Client: The target is the PTS system fructose-specific IIA component/nitrogen regulatory IIA component from Verrucomicrobiota.

Its sequence is: MNLAHLLAVDQIVPEMASGEFRGAISELVEHLAAGTLPGSVTKADLVERFLRREELVSTGVGSGVAIPHTFLAGLDRVLTVFGRSRQGIDFGAHDDEPVYFVVLFVVPEAEYQLHLRTLGAIAKLFSGNEVRQRLAAAADAGEIWEILSNRSARAQTAP

The starting minibinder is: MSIEEIAELLGEEGLNILIARFFKKRDDDGKDDDEDRFDKLFDELTEMIEEFRKELKEIEESGDFEKFEKASERYTRNIKELLREFQ

Modelled complex:
């Protein structure tokens, strides 16, 4: 998985303002570029999809990380937004801890295997205290992008 | 709840548990082989999920609710067994 194909600098929110799940999802979905969604789907529609998906099982996986994800018909590629919260988000995570890193992604409905590969790659990318501490200390979206891109490149070359 | 929603729920629940345990293991121990074990179990779990989804699609076409209950119970049992290996 090459993160540079999923996440560009302009898909990074380095300073999230929201402190709870609904606001956090809305903030990240609002960050999607205009014209990214299929013509019949609004950003509000997409937010509702995330809310309904979260009712099934929390996507706050623990250790300060959440990976909210859902499927959407009419997409031809994965959409991704990364957000960092300095204050922490009440996300209902499995370990009952605040979330500081949110990787939101939307998968084309026909691409279930892509969903699984994306989820696994994101989980590995954020594993370990060292990378999360570096992300917390990053100055801006550009530095966040560099940290994630360099870690992704190492994962591809590691045996 | 539709069959599709149930398959999504059960598959995602297993994936979330595996990821959460992986994070905790890496944070607590930091053992070099944790990532290799995660990859192996993640692949096994995804294969189980795909087989379960295919089975449910066939059951939906037949409308046999008893087969649905048996498939769901077997899937749940197999996932619990698999996840025990990553405690």
């Amino acid at each position: 998985m090459n993160l540079a194909h999923l996440l560009a600098v302009d898909q990074i929110v380095p300073e999230m303002a929201s402190g709870e799940f609904r606001g956090a999802i809305s903030e990240l979905v609002e960050h999607l570029a205009a014209g990214t969604l299929p013509g019949s789907v609004t950003k509000a529609d997409l937010v509702e999809r995330f809310l309904r998906r979260e009712e099934l099982v929390s996507t706050g996986v623990g250790s300060g990380v959440a990976i909210p994800h859902t499927f959407l018909a009419g997409l031809d590629r994965v959409l991704t937004v990364f957000g960092r919260s300095r204050q922490g988000i009440d996300f209902g995570a499995h370990d009952d801890e605040p979330v500081y890193f949110v990787v939101l992604f939307v998968v084309p409905e026909a691409e279930y295997q892509l969903h699984l590969r994306t989820l696994g790659a994101i989980a590995k990318l954020f594993s370990g205290n060292e990378v999360r501490q570096r992300l917390a200390a990053a100055a801006d979206a550009g530095e966040i992008w560099e940290i994630l891109s360099n870690r992704s490149a190492r994962a591809q070359t590691a045996p | 709840m539709s069959i599709e929603e149930i398959a999504e729920l059960l598959g995602e629940e297993g994936l979330n548990i595996l990821i959460a345990r992986f994070f905790k293991k890496r944070d607590d121990d930091g053992k070099d082989d944790d990532e290799d074990r995660f990859d192996k179990l993640f692949d096994e779990l995804t294969e189980m999920i795909e087989e379960f989804r295919k089975e449910l699609k066939e059951i939906e076409e037949s409308g046999d609710f008893e087969k649905f209950e048996k498939a769901s119970e077997r899937y749940t049992r197999n996932i619990k067994e698999l996840l025990r290996e990553f405690q």

Consultant: Every structure and outcome here is a computed prediction, not a measurement.

Client: The first trial makes N16V, I19R and D27V in the binder's first helix. What happens?

Consultant: The variant is a far poorer predicted binder, with no reliable pose. In the parent, the best design so far, N16 hydrogen-bonds to the target's S58 backbone, I19 rests against target V61, L119 and A123, and D27 forms a salt bridge with target R132. Valines cannot make those polar links, and arginine probably suits the hydrophobic patch badly.

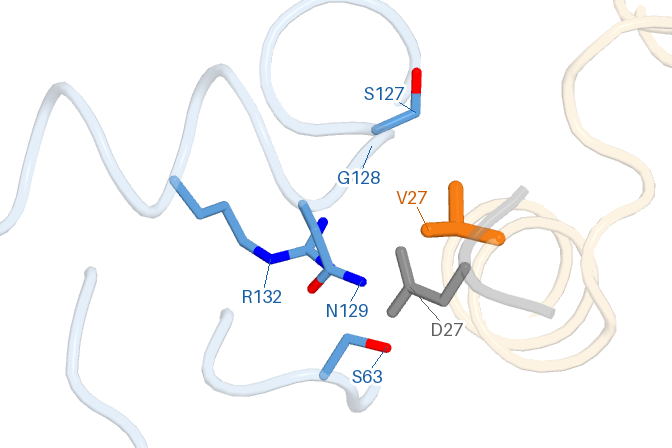
Binder D27V is overlaid on the parent's pose near target S63, N129 and R132, with the old side chain gray, the new orange and target residues blue. Here and below, any dashes link polar atoms that lie close in one sampled model; the discussion ignores those that don't recur across predictions.

Client: What about F23R in helix 1 with F42G in helix 2?

Consultant: The pair is predicted to be severely damaging. The parent's F23 nestles among target residues including V61, V65 and F126, while F42 covers target L116 and G120. The variant cannot be placed confidently, plausibly because both nonpolar rings are gone.

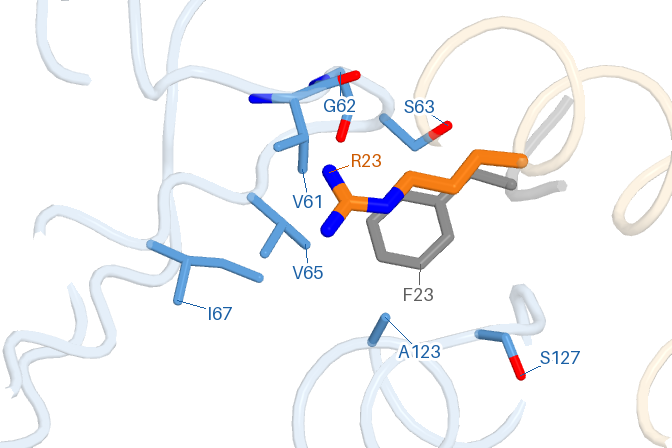
Binder F23R is overlaid on the parent's pose beside target V61, V65 and A123.

Client: And K24E with D27E, both in helix 1?

Consultant: That gives a poorer predicted binder. Position 24 has no lasting target contact either way. Binder D27 engages target S63, N129 and R132, whereas E27 holds none of them, suggesting that side-chain length matters as well as charge.

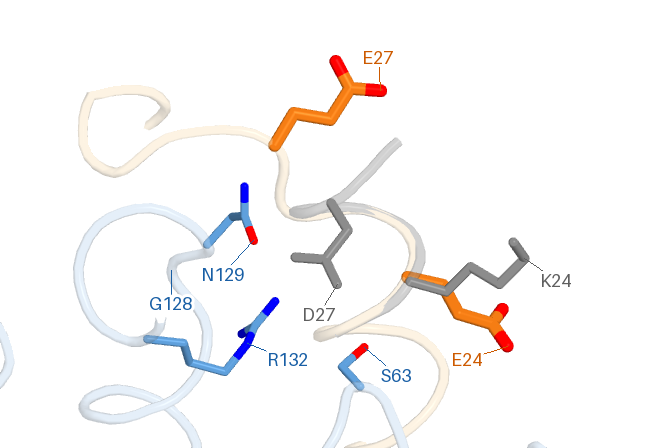
Binder D27E and K24E appear with target S63, N129 and R132.

Client: How do L9Y in helix 1 and F38I in helix 2 fare?

Consultant: They are predicted to be very damaging. In the parent, L9 meets target L56, and F38 lies against target A123 and K124. No dependable pose emerges, so the contacts cannot say which substitution is responsible.

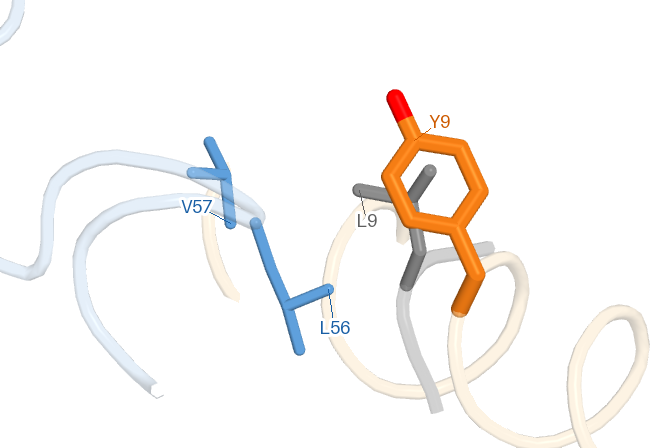
Binder L9Y is shown with target L56 and V57.

Client: What if A20M in helix 1 joins F38E and T46L in helix 2?

Consultant: The result is a much poorer predicted binder, again without a trustworthy pose. The parent's A20 grazes target V61, and its T46 touches target L116. Replacing the binder's F38 ring with a carboxylate may cost nonpolar packing, but that substitution is not isolated.

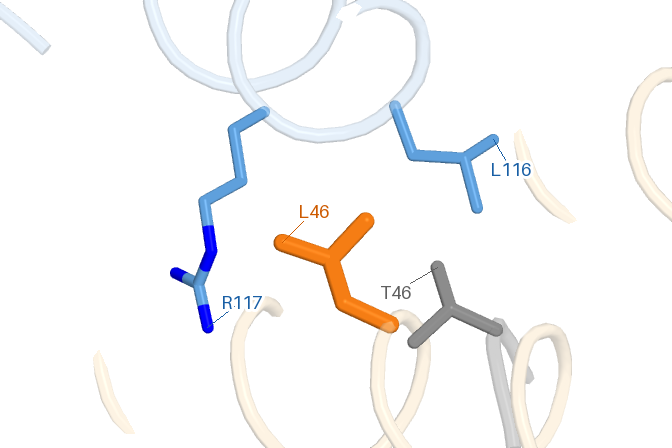
Binder T46L is shown beside target L116 and R117.

Client: What do F23Y and, in helix 2, E35D and F42W do?

Consultant: They make a better predicted binder, which becomes the parent. Y23 keeps most of the phenylalanine's contacts and adds a hydrogen bond to the target's A123 backbone. W42 bonds to the target's L116 backbone and lies over L119 and G120, while binder D35 still touches target K124. Rings that both pack and donate a hydrogen bond may explain the shared gain.

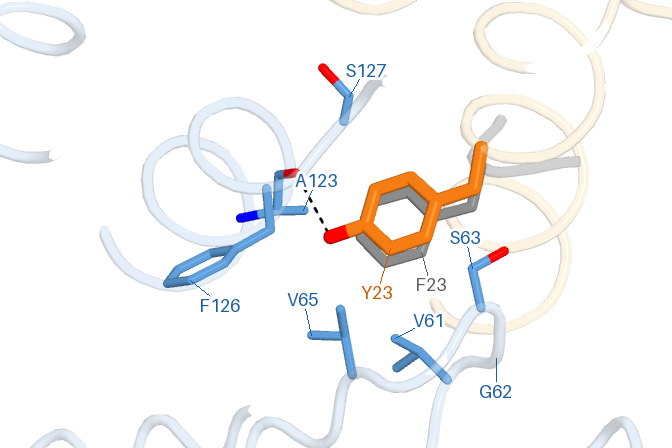
Binder F23Y is shown among target V65, A123, F126 and S127.

Client: From that parent, how about F38I and W42Q?

Consultant: Together they are predicted to be highly damaging, leaving no credible pose. The parent's F38 leans on target K124, and its W42 covers target L119 and G120. Glutamine can still donate a hydrogen bond, so lost aromatic surface is a likely cause.

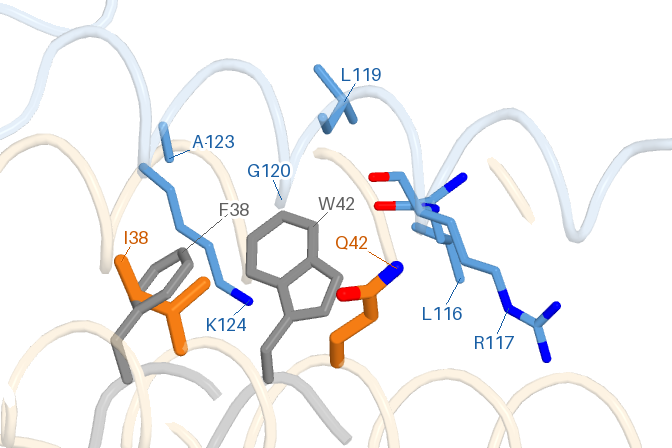
Binder W42Q and F38I appear with target L116, L119, G120 and K124.

Client: And D27A with R53L, in the binder's second helix?

Consultant: This is a poorer predicted binder. L53 touches target Y112 as the arginine does. A27, however, gives up the links to target N129 and R132 and only brushes S63, so the missing carboxylate seems the likelier cause.

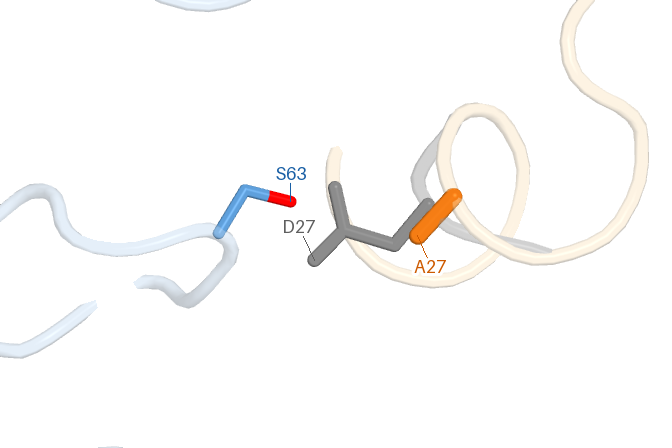
Binder D27A appears near target S63, with the parent overlaid on the new pose.

Client: What comes of R26V in helix 1 and E50L in helix 2?

Consultant: The pair is predicted to be advantageous, and both carry forward. V26 trades a hydrogen bond with target S127 for packing and removes a positive charge near target R151. L50 loses a hydrogen bond to target Q113 but reaches L116 as well as Y112 and Q113. Less repulsion and more hydrophobic contact could both contribute.

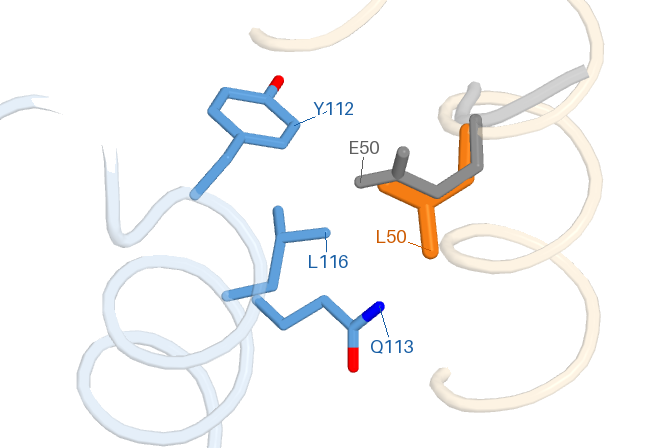
Binder E50L is shown with target Y112, Q113 and L116.

Client: How about A20M with D35E?

Consultant: They are predicted to be tolerated, with no clear change, so the parent stays. M20 reaches target H94, and E35 exchanges contact with target K124 for a salt bridge to R151. New contacts evidently need not bring a net benefit.

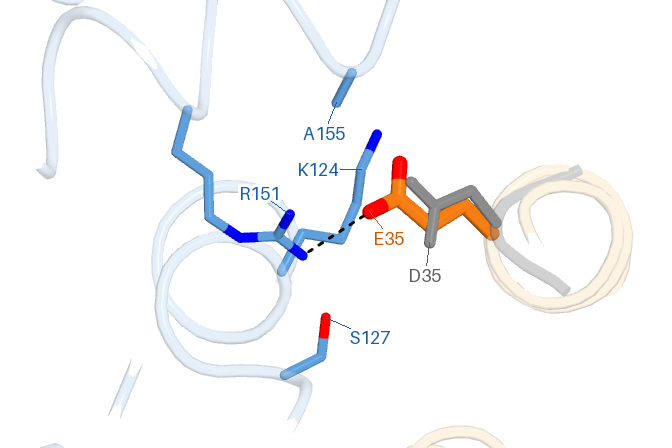
Binder D35E is shown with target K124 and R151.

Client: What about Y23P with D27E?

Consultant: That is a far poorer predicted binder, and its pose shifts. Neither new residue holds the target steadily, so the tyrosine's packing and the bridge to target R132 disappear. Proline may also distort helix 1, since it lacks a backbone amide hydrogen.

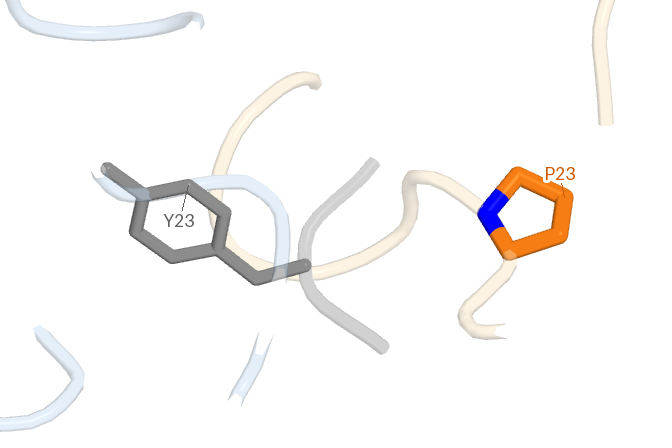
Binder Y23P appears with the parent overlaid on the new pose and no target residue near enough to draw.

Client: And Y23K, V26I and T46S?

Consultant: The set is predicted to be damaging. I26 and S46 keep their respective target partners, S127 and L116, but K23 retains only target S63 from the tyrosine's site. Binder L15 and I19 also lose target L119. A flexible, charged chain probably replaces the ring poorly.

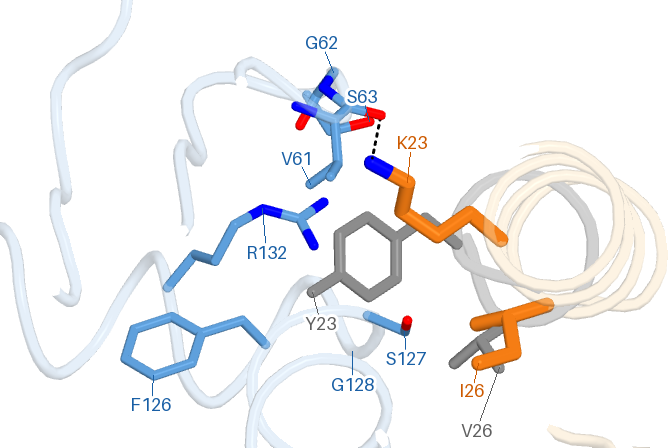
Binder Y23K and V26I appear with target S63, F126 and S127.

Client: What happens with E12R in helix 1, plus V26L and L50K?

Consultant: A much poorer predicted binder results. The parent's E12 forms a salt bridge with target R53 and hydrogen bonds with H69 and H115, whereas binder R12 merely skims target V57. Binder L26 and K50 only graze target S127 and Q113, respectively. Reversing the charge beside an arginine plausibly hurts, though weaker packing may contribute.

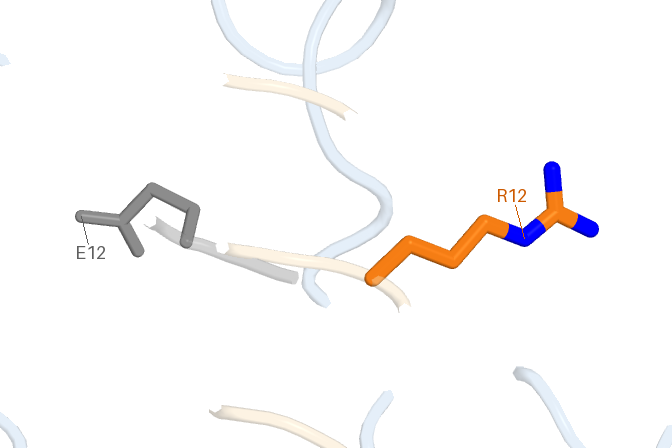
Binder E12R is shown with the parent superposed on the new pose and no target residue within drawing range.

Client: How do G11I and N16K in helix 1 fare alongside T46S?

Consultant: They are predicted to be advantageous, and all three enter the parent. K16 preserves the hydrogen bond to the target's S58 backbone while lying against S58 and H94. I11 lightly touches target Y112, where glycine has no steady contact, and S46 eases away from target L116. The lysine's reach may help, as may replacing a helical glycine, but neither is tested alone.

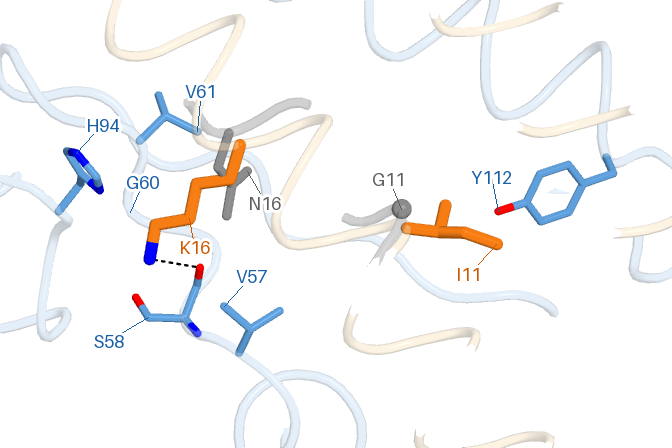
Binder N16K and G11I appear with target S58, H94 and Y112.

Client: What about E12L and E13Q in helix 1, with I49V in helix 2?

Consultant: This variant is a poorer predicted binder, with a shifted pose. L12 touches target V57 instead of bonding to R53, H69 and H115. Binder Q13 loses a faint contact with target V57, and V49 keeps target Y112 but loses L116. Binder E8 takes over target R53 and H69, suggesting that this site favors an acid.

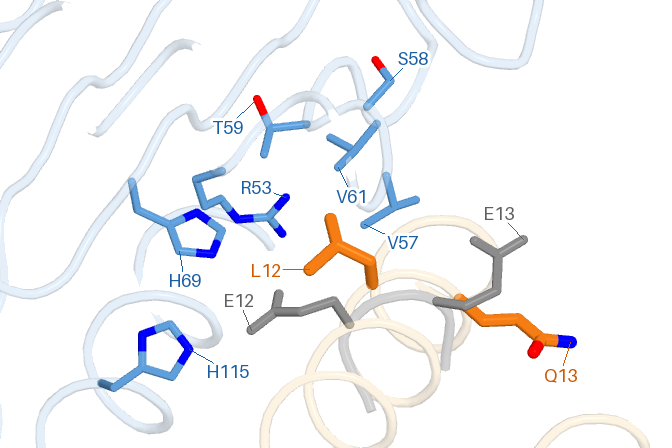
Binder E12L and E13Q appear with target R53, V57, H69 and H115.

Client: And A20T with D36E, the latter in helix 2?

Consultant: These are predicted to be tolerated but neutral overall, so neither is kept. T20 hydrogen-bonds to the target's V61 backbone in place of alanine's contact with H94, and E36 just brushes target P159. Binder K16 also swaps target H94 for a bond to G60's backbone, so gains and losses may cancel.

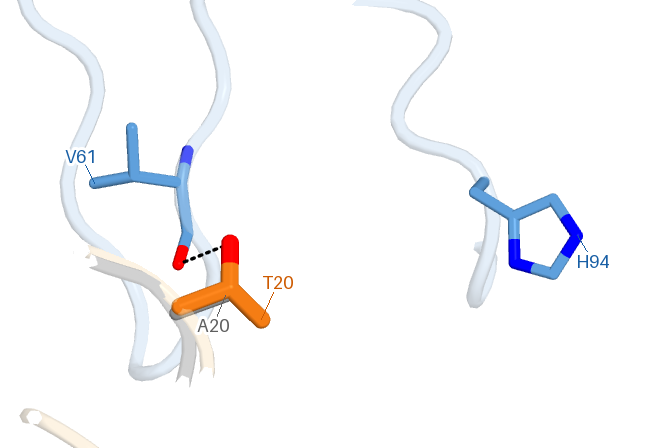
Binder A20T is shown with target V61 and H94.

Client: What do D27S and, in helix 2, F38Y and D39E do?

Consultant: They are predicted to be damaging. E39 preserves the salt bridge to target K124, and Y38 keeps target K124 but loses G120. S27 drops the links to target S63, N129 and R132, which again points toward a preference for aspartate without proving it.

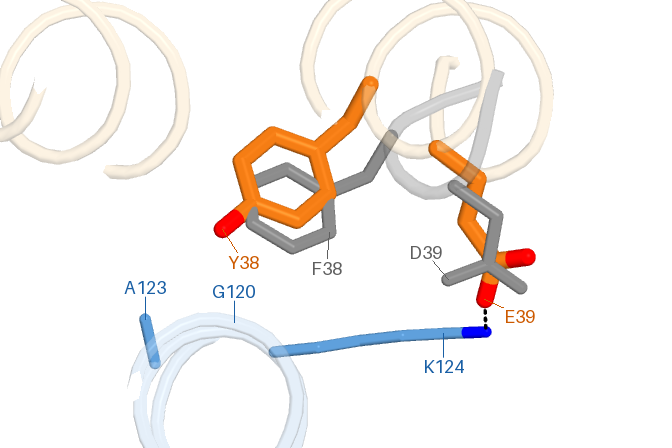
Binder F38Y and D39E appear with target G120, A123 and K124.

Client: How about I19A, I49F and L50M?

Consultant: They yield a far poorer predicted binder. A19 keeps target V61 but no longer reaches L119 or A123. F49 holds target L116 and loses Y112, which binder M50 picks up. A gap left at position 19 is a plausible cause, though the other substitutions may share the blame.

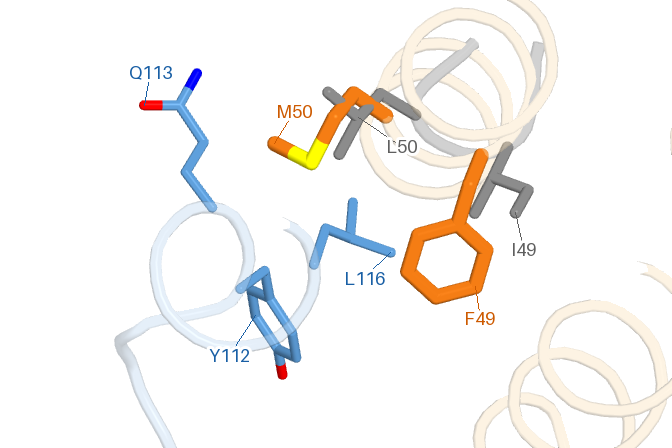
Binder L50M and I49F appear with target Y112, Q113 and L116.

Client: Which design is best overall?

Consultant: The one carrying G11I, N16K, F23Y, R26V, E35D, F42W, T46S and E50L. It is a far better predicted binder than the start, with a confidently modelled interface.

Its sequence is: MSIEEIAELLIEEGLKILIARFYKKVDDDGKDDDDDRFDKLWDELSEMILEFRKELKEIEESGDFEKFEKASERYTRNIKELLREFQ

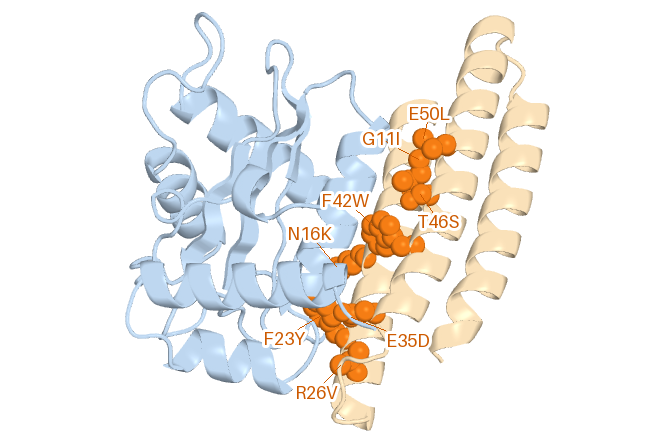
The final complex shows the target in pale blue and the binder in pale orange, with side chains that differ from the start as orange spheres.

Client: So what does this target want from a binder?

Consultant: The predictions favor a hydrophobic face on two helices, flanked by acids. Binder I19, Y23, F38 and W42 cover the target helix running through L116 to F126 and the nearby V61 loop, with Y23 and W42 also hydrogen-bonding to backbone. Aliphatic I49 and L50 extend that face around target L116. Binder E12 pairs with target R53, D27 with target R132, and D39 with target K124. Valine at 26 and lysine at 16 appear to suit the edges.

The predictions disfavor losing the rings at 23, 38 or 42, shrinking or charging position 19, removing the acid at 12, and replacing D27, even with glutamate. Because the substitutions come in groups, each of these preferences remains an inference.